# Fitting a minibinder to a tetratricopeptide repeat protein

How does a small protein hold on to a surface that is part grease and part charge? That was the problem posed by this site on a tetratricopeptide repeat protein from Flavobacteriaceae. Its helices presented leucines, isoleucines and tyrosines among asparagines, acids and a lysine. Covering nonpolar atoms is generally favorable, but a polar group buried along with them needs a new partner to replace the water it loses.

The target sequence was: MNSCKDNKKASINDEQNKSIPGDYYENENAEELNEKGIEFSKNGDFDKGKEVFLKSLELDPNNPTTLSNLGLNRYLDYDYDNAIKYYQKSYEVSDSTYHIAGINLGLTYFYNKEFDKGVVITNYVIENSDDKDILSTAYVHRALNYLGKNNCEKAQTDLNYIVENFQGIGNTEYHIKDLTEKIKNCVQQRI

The starting binder, 65 residues long, was: MSPLLPYLSPQFAAAFLDMFRRKEPWGDYESGEEALEAFRRGEISAEELDALVHARLARNRERRR

Modelled complex:
Amino acid sequence: MNSCKDNKKASINDEQNKSIPGDYYENENAEELNEKGIEFSKNGDFDKGKEVFLKSLELDPNNPTTLSNLGLNRYLDYDYDNAIKYYQKSYEVSDSTYHIAGINLGLTYFYNKEFDKGVVITNYVIENSDDKDILSTAYVHRALNYLGKNNCEKAQTDLNYIVENFQGIGNTEYHIKDLTEKIKNCVQQRI
Amino acid sequence: MSPLLPYLSPQFAAAFLDMFRRKEPWGDYESGEEALEAFRRGEISAEELDALVHARLARNRERRR
């Protein structure tokens, strides 16, 4: 019992950590540039934010958090093709363990109308994450992609799971209402 | 067509939290927190929240000029 709980030597980095967490940079200059990129993006200067994130990645090329932040920068500027590219690279360099990039990739696929890819990536996140905030988000995003495919039944199954398991987490109350209406419309279009 | 806001990394969440908490106009709301709470209550749509966020971002950019 204690050996399983006391694997401090094996630590989160050895057994549980499938990615380098985004808060740990190997280069302090890269960290400062990443923070600048966030600041420019928060202030709506998406082009400067992108430039600075790319400079950060020159110093620290395989940082999944910085790649995901750049993905978000592109998403906020409605550049979904590049958001997908950077979210995808973030997930890849983390050996598919930086699940923030995974759930955001699934959402971006939905808005880019690549619904099959959105289902595939959210399936993977659901199967490989134990974080309730990540899981609830992944189920919402999978339901959206199923709706994009006109698969009303699978979207309803995801909604039922969200209602049963994730009430009180994040924006779930909004999403339950929104998905209920979207699924109703999905069914009506098929009749 | 306005999208849902994506899941924010902790660093982005911290930066956006400060922006949402600042007491300044977001349309008819006194802060981003009020707009976000209205969204959570279903009083405004994800589309309206996204528009308010982008309007705030644009005003922030003008302030820094």

Every structure and binding outcome here came from computational prediction, and none was measured in an experiment.

At the start, the binder's N-terminal loop lay along target residues Y75, L107 and Y111. Its first helix met target I38, K42 and L72, its second reached target Y174, and its third ran past target Y78 to the turn formed by target N43, G44 and D45. A script chose the mutations, making each variant from the best design so far, which we will call the incumbent.

## The N-terminal loop and the helices beside it

We begin with P3D in the binder's loop and H54R in helix 3, a pair that was predicted to impair binding. Binder P3 had rested against target Y75, Y78 and Y111, while H54 had hydrogen-bonded to target Y78 and the backbone of L76. The variant could not be placed reliably on the target. A carboxylate among three aromatic rings may have been costly, but the two mutations were not separated, and the starting design remained the incumbent.

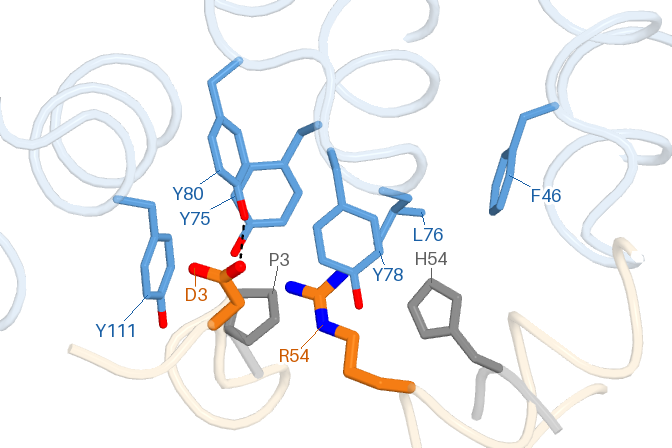
P3D and H54R near target Y75, L76, Y78 and Y111, with old side chains in gray, new ones in orange and target residues in blue. These views use one predicted model apiece and draw its polar contacts as dashes; the text goes by what most predictions agree on, which may be fewer bonds.

The next variant combined Y7M in the loop with Q11L in helix 1, and predicted binding was reduced. Binder Y7 had lain against target I100, I103, D133 and I134, with a backbone hydrogen bond to N104, and Q11 had touched target I38. No dependable arrangement emerged for the new residues. Methionine may have covered that patch less well, or leucine may have suited its partly polar surroundings poorly.

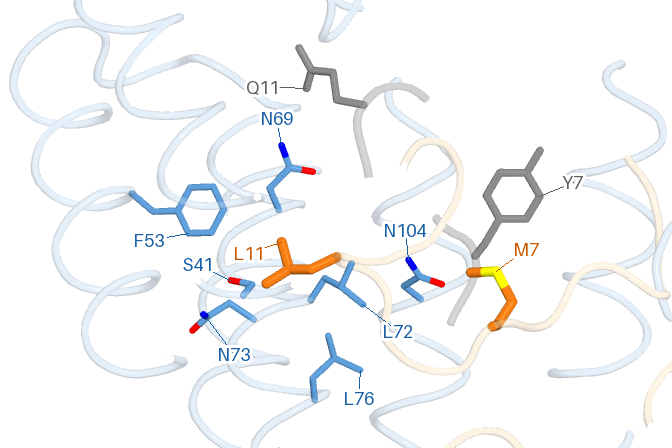
Y7M and Q11L overlaid on the earlier design's pose, with target S41, N69, L72 and N104 among the residues drawn.

Then came L17A in helix 1 with R61Y in helix 3, which gave a far better predicted binder. Neither leucine nor alanine at binder position 17 touched the target consistently. Y61 did what the arginine had done, lying over target G44 and D45 and forming a backbone-to-backbone hydrogen bond with N43. Nearby, binder N60 gained a hydrogen bond to the backbone of target K42. These modest changes did not explain so large a gain or show which mutation produced it. Both were carried forward.

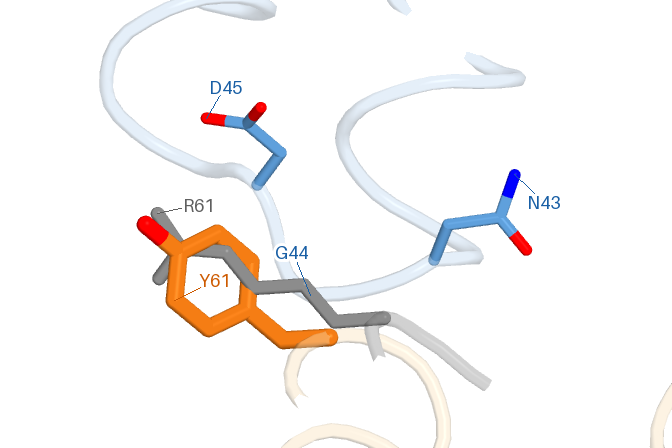
R61Y beside target N43, G44 and D45.

Two loop mutations, P3F and P6I, were together predicted to stabilize the complex. Binder I6 kept the proline's contacts with target L72 and Y75 and extended to N104 and L107, whereas F3 found no lasting partner. Binder M1 now settled against target Y75 and Y78, with a backbone hydrogen bond to Y80. In exchange, binder L4 lost its hydrogen bond to target Y75, and helix 2 let go of target N171. Removing two prolines plausibly freed the loop to fit the surface more closely. This variant became the incumbent.

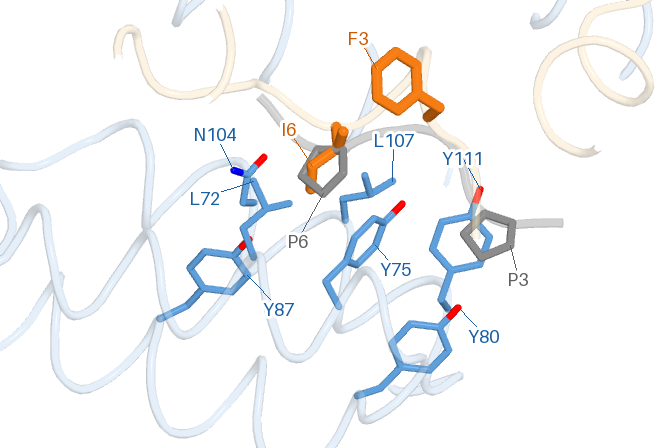
P3F and P6I with target L72, Y75, Y80, N104, L107 and Y111.

## The isoleucine patch and the target's turn

Pairing Y7F in the loop with L57Y in helix 3 was predicted to impair binding severely. Binder F7 preserved all the tyrosine's contacts with the target's isoleucine patch, which by now included T137. Binder Y57 still touched target K42 and G44 and added F46. However, binder Y61 lost its backbone bond to target N43, and binder L8 left target L72. The larger ring at position 57 may have nudged helix 3 out of place, although Y7F could not be cleared of blame.

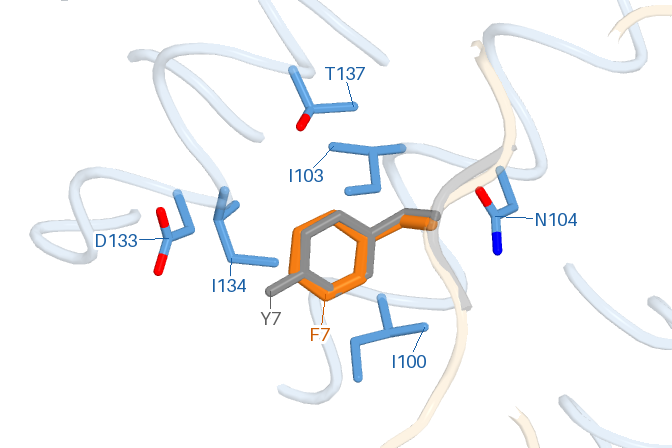
Y7F among target I100, I103, N104, D133, I134 and T137.

With Y7R in the loop and Y61R in helix 3, predicted binding was essentially unchanged. Binder R7 kept target I100, I103 and the backbone bond to N104, gave up I134 and T137, and hydrogen-bonded to the backbone of D133. Binder R61 retained the contacts at the turn and added a salt bridge to target D45. The new polar interactions brought no net advantage, so the incumbent stayed.

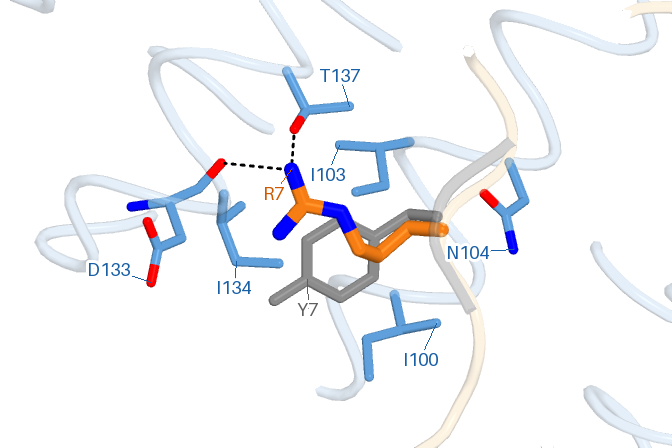
Y7R with target I100, I103, N104 and D133.

Y7R alone also left predicted binding about where it was. Here the arginine lay against target I103 and T137, kept the bond to N104, and hydrogen-bonded to T137 and the backbone of D133. Its hydrocarbon stem and polar tip apparently made up for the ring. Notice what this implied about the previous variant: restoring arginine at binder position 61 had cost little, so tyrosine there seemed dispensable in this background. Y7R was not retained.

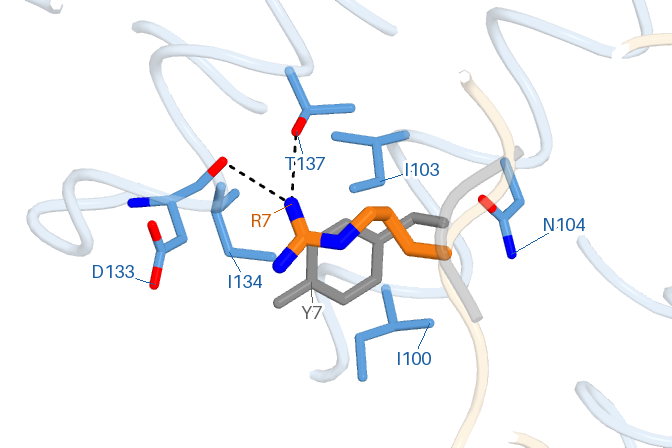
Y7R alongside target I103, N104, D133 and T137.

## Around target L72

The variant carrying F12Q in helix 1 and Y61F in helix 3 was a far poorer predicted binder. Binder F12 had nestled among target I38, S41, F53, N69 and L72, and Y61 had covered the turn. Afterward, the binder had no trustworthy placement. Y61F removed only a hydroxyl, while F12Q put a polar amide into a largely nonpolar pocket, making it the likelier cause.

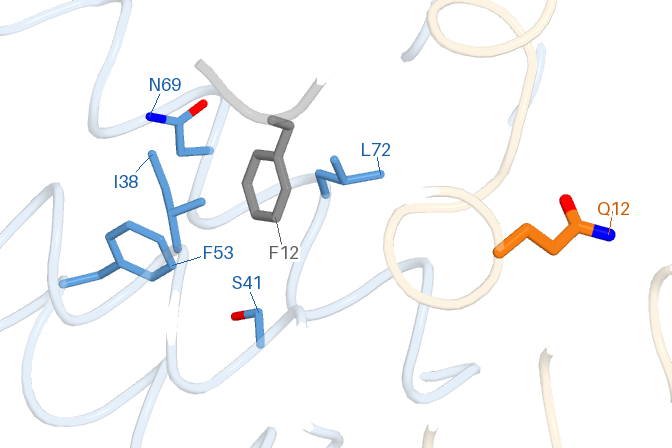
F12Q superimposed on the earlier design's pose, among target I38, S41, F53, N69 and L72.

A single loop mutation, L8M, was predicted to improve binding. Methionine touched target L72 just as leucine had, and binder F12 lost its contact with target F53. An unbranched, flexible side chain may have fitted more comfortably, but the contacts themselves offered no explanation. M8 joined the incumbent.

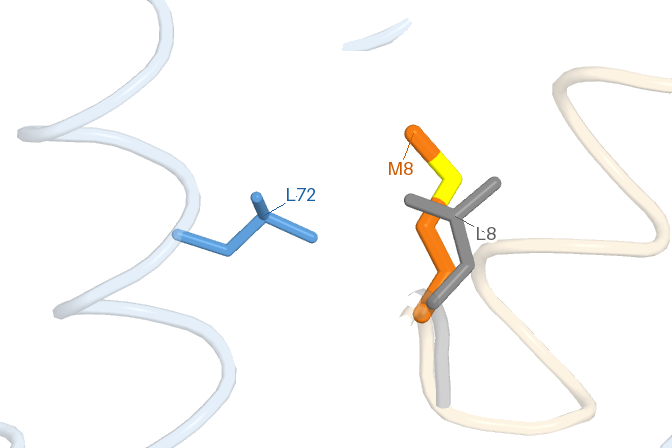
L8M next to target L72.

## Along helix 3 and back to the loop

In helix 3, N60R was predicted to destabilize the complex greatly. Binder N60 had simply leaned on target N43. The arginine kept that contact, reached G44 and hydrogen-bonded to the N43 backbone. Meanwhile, binder Y61 lost its own backbone bond to N43, and binder L57 lost target K42. The longer side chain may have competed with its neighbors for the turn, gaining one hydrogen bond at the expense of a more useful one.

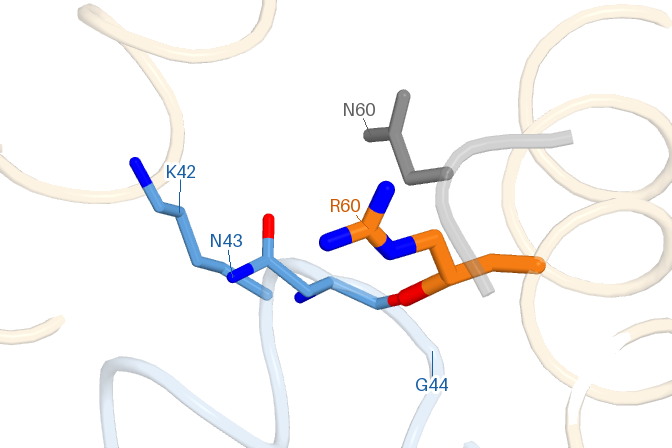
N60R beside target K42, N43 and G44.

Back in the loop, L5F made no appreciable difference to predicted binding. Binder L5 already touched target L107, L144 and H175, with a backbone hydrogen bond to H141. Phenylalanine preserved all of these and reached target V140 and D178 as well. Leucine perhaps already covered the useful nonpolar surface, and it stayed in the incumbent.

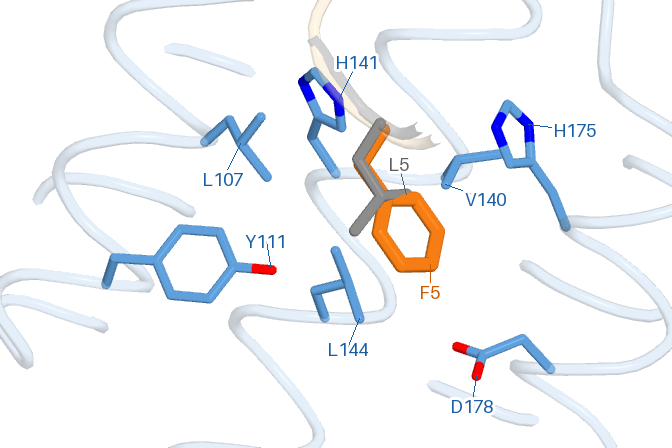
L5F among target L107, V140, H141, L144, H175 and D178.

Predicted binding was sharply reduced by P10V in helix 1 together with H54F in helix 3. Binder P10 had made no persistent contact, while H54 had both pressed against target Y78 and hydrogen-bonded to it. The variant's position on the target was uncertain. Phenylalanine's side chain could not have supplied that hydrogen bond, and losing proline may have altered the start of helix 1. Either could have mattered.

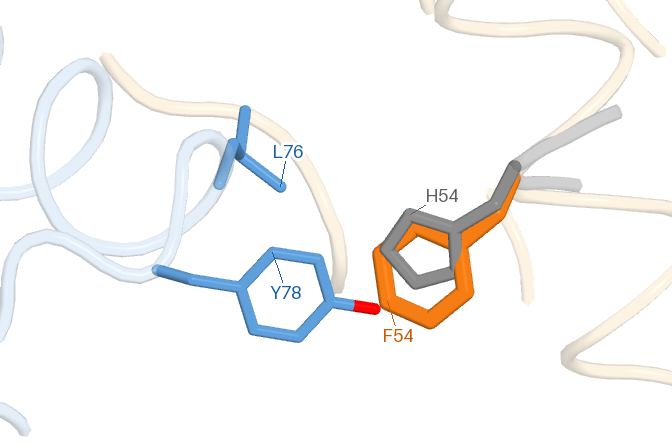
H54F laid onto the earlier design's pose, near target L76 and Y78.

Two mutations in helix 3, H54R and Y61R, left predicted binding much the same, and neither was kept. Binder R54 reproduced the histidine's packing and hydrogen bond with target Y78, while R61 held target N43, G44 and D45 as tyrosine had. This tolerance of R54 cast suspicion on P3D in our first variant, although the surrounding design had since changed.

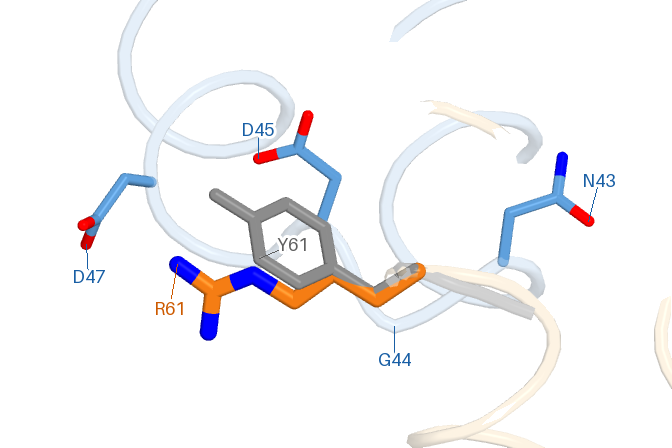
Y61R with target N43, G44, D45 and D47.

Near the end of helix 3, R64D was predicted to have little effect on binding. Binder R64 had rested on target N43, and the shorter aspartate only grazed it. Since even a charge reversal was tolerated, this peripheral contact probably contributed little. The incumbent kept its arginine.

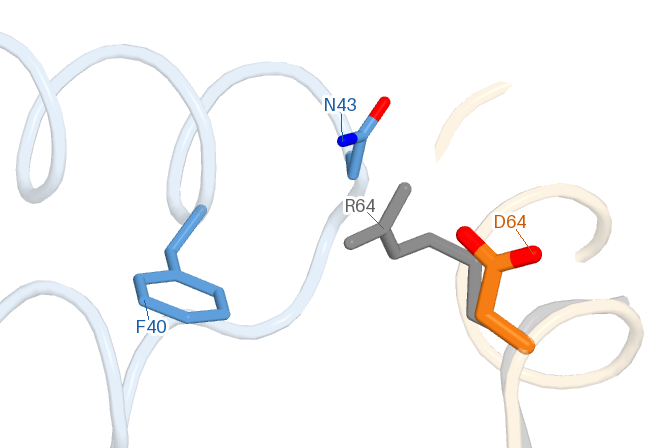
R64D near target F40 and N43.

## The surface around target Y75 and L76

Trimming the loop with I6V gave a comparable predicted binder. Valine retained target L72, Y75 and L107 but no longer reached N104, and binder M1 picked up a contact with target Y80. Either branched hydrophobic side chain seemed adequate here, and isoleucine stayed.

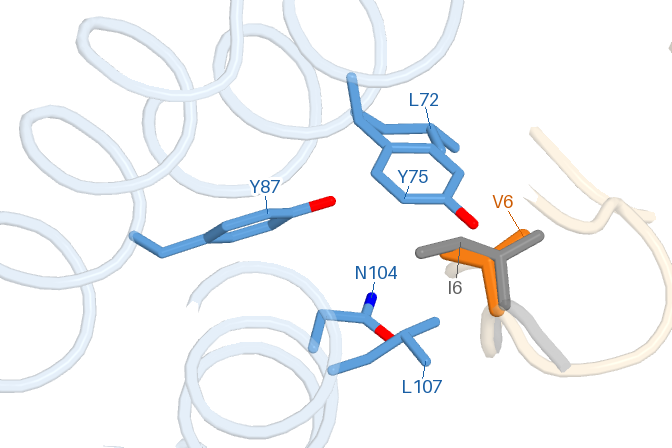
I6V among target L72, Y75, N104 and L107.

Combining F12Q in helix 1 with H54Y in helix 3 was predicted to impair binding heavily. Binder F12 had contacted target I38, S41, N69, L72 and L76, but Q12 held none of them. Y54 left target Y78 and only brushed H175. The whole binder shifted, separating its M8 from target L72 and its S9 from target N69. Both variants containing F12Q had thus fared very badly, suggesting that the ring anchored helix 1, though that mutation was never tested alone.

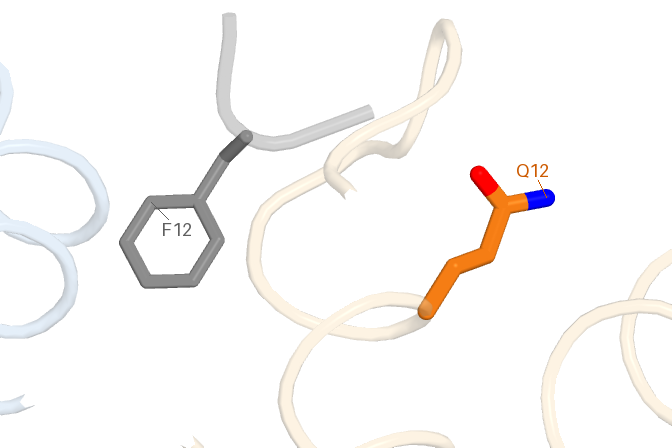
F12Q with the old binder laid onto the new pose, and no target residue near enough to draw.

With M1S at the N terminus and N60H in helix 3, predicted binding was reduced. Serine kept target Y75, Y78 and the backbone bond to Y80, but traded packing against L76 for Y80. Binder H60 no longer held target N43, nor did R64, and binder D18 lost its salt bridge to target K42. Less nonpolar coverage, a looser grip on the turn, or both could have been responsible.

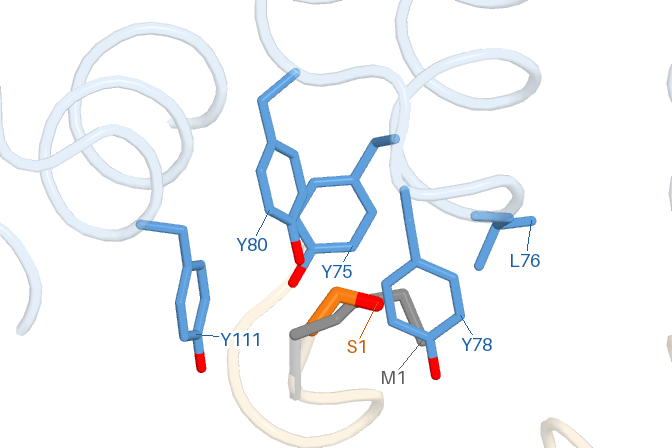
M1S beside target Y75, L76, Y78 and Y80.

## The interface as a whole

The best design overall was the incumbent established by L8M. It carried P3F, P6I, L8M, L17A and R61Y, had a confidently modelled interface, and was a far better predicted binder than the start.

Its sequence was: MSFLLIYMSPQFAAAFADMFRRKEPWGDYESGEEALEAFRRGEISAEELDALVHARLARNYERRR

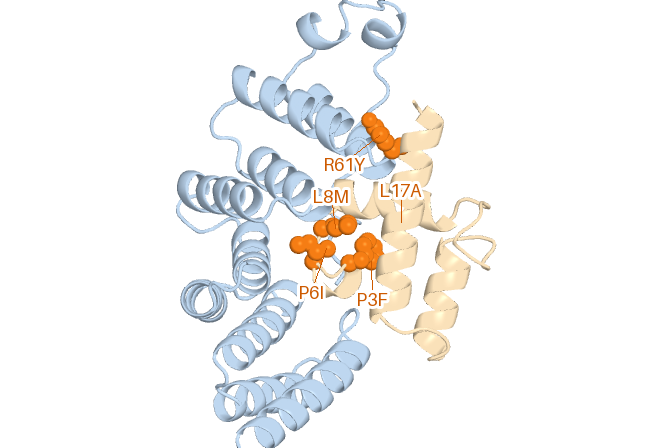
The final complex, with the target in pale blue, the binder in pale orange and the side chains that differ from the start as orange spheres.

So what did this target want? The predictions favored a binder loop that laid hydrophobic side chains along the target's helices while its backbone hydrogen-bonded to the polar groups among them. Leucine or phenylalanine served at binder position 5, isoleucine or valine at 6, and tyrosine or arginine at 7, while methionine was preferred to leucine at 8.

In the binder's helices, the predictions favored keeping phenylalanine at 12, in the pocket by target I38 and L72, and histidine or arginine at 54, hydrogen-bonded to target Y78. At the target's turn, they favored binder L57 and N60, with either tyrosine or arginine at 61 making the backbone bond to target N43.

The clearest thing to avoid was arginine at binder position 60. Paired mutations also cautioned, less directly, against glutamine at 12, aspartate at 3, tyrosine at 57, and phenylalanine or tyrosine at 54. Extra contacts alone did not ensure better predicted binding, and both variants that added them while losing the backbone bond from binder position 61 to target N43 fell far behind.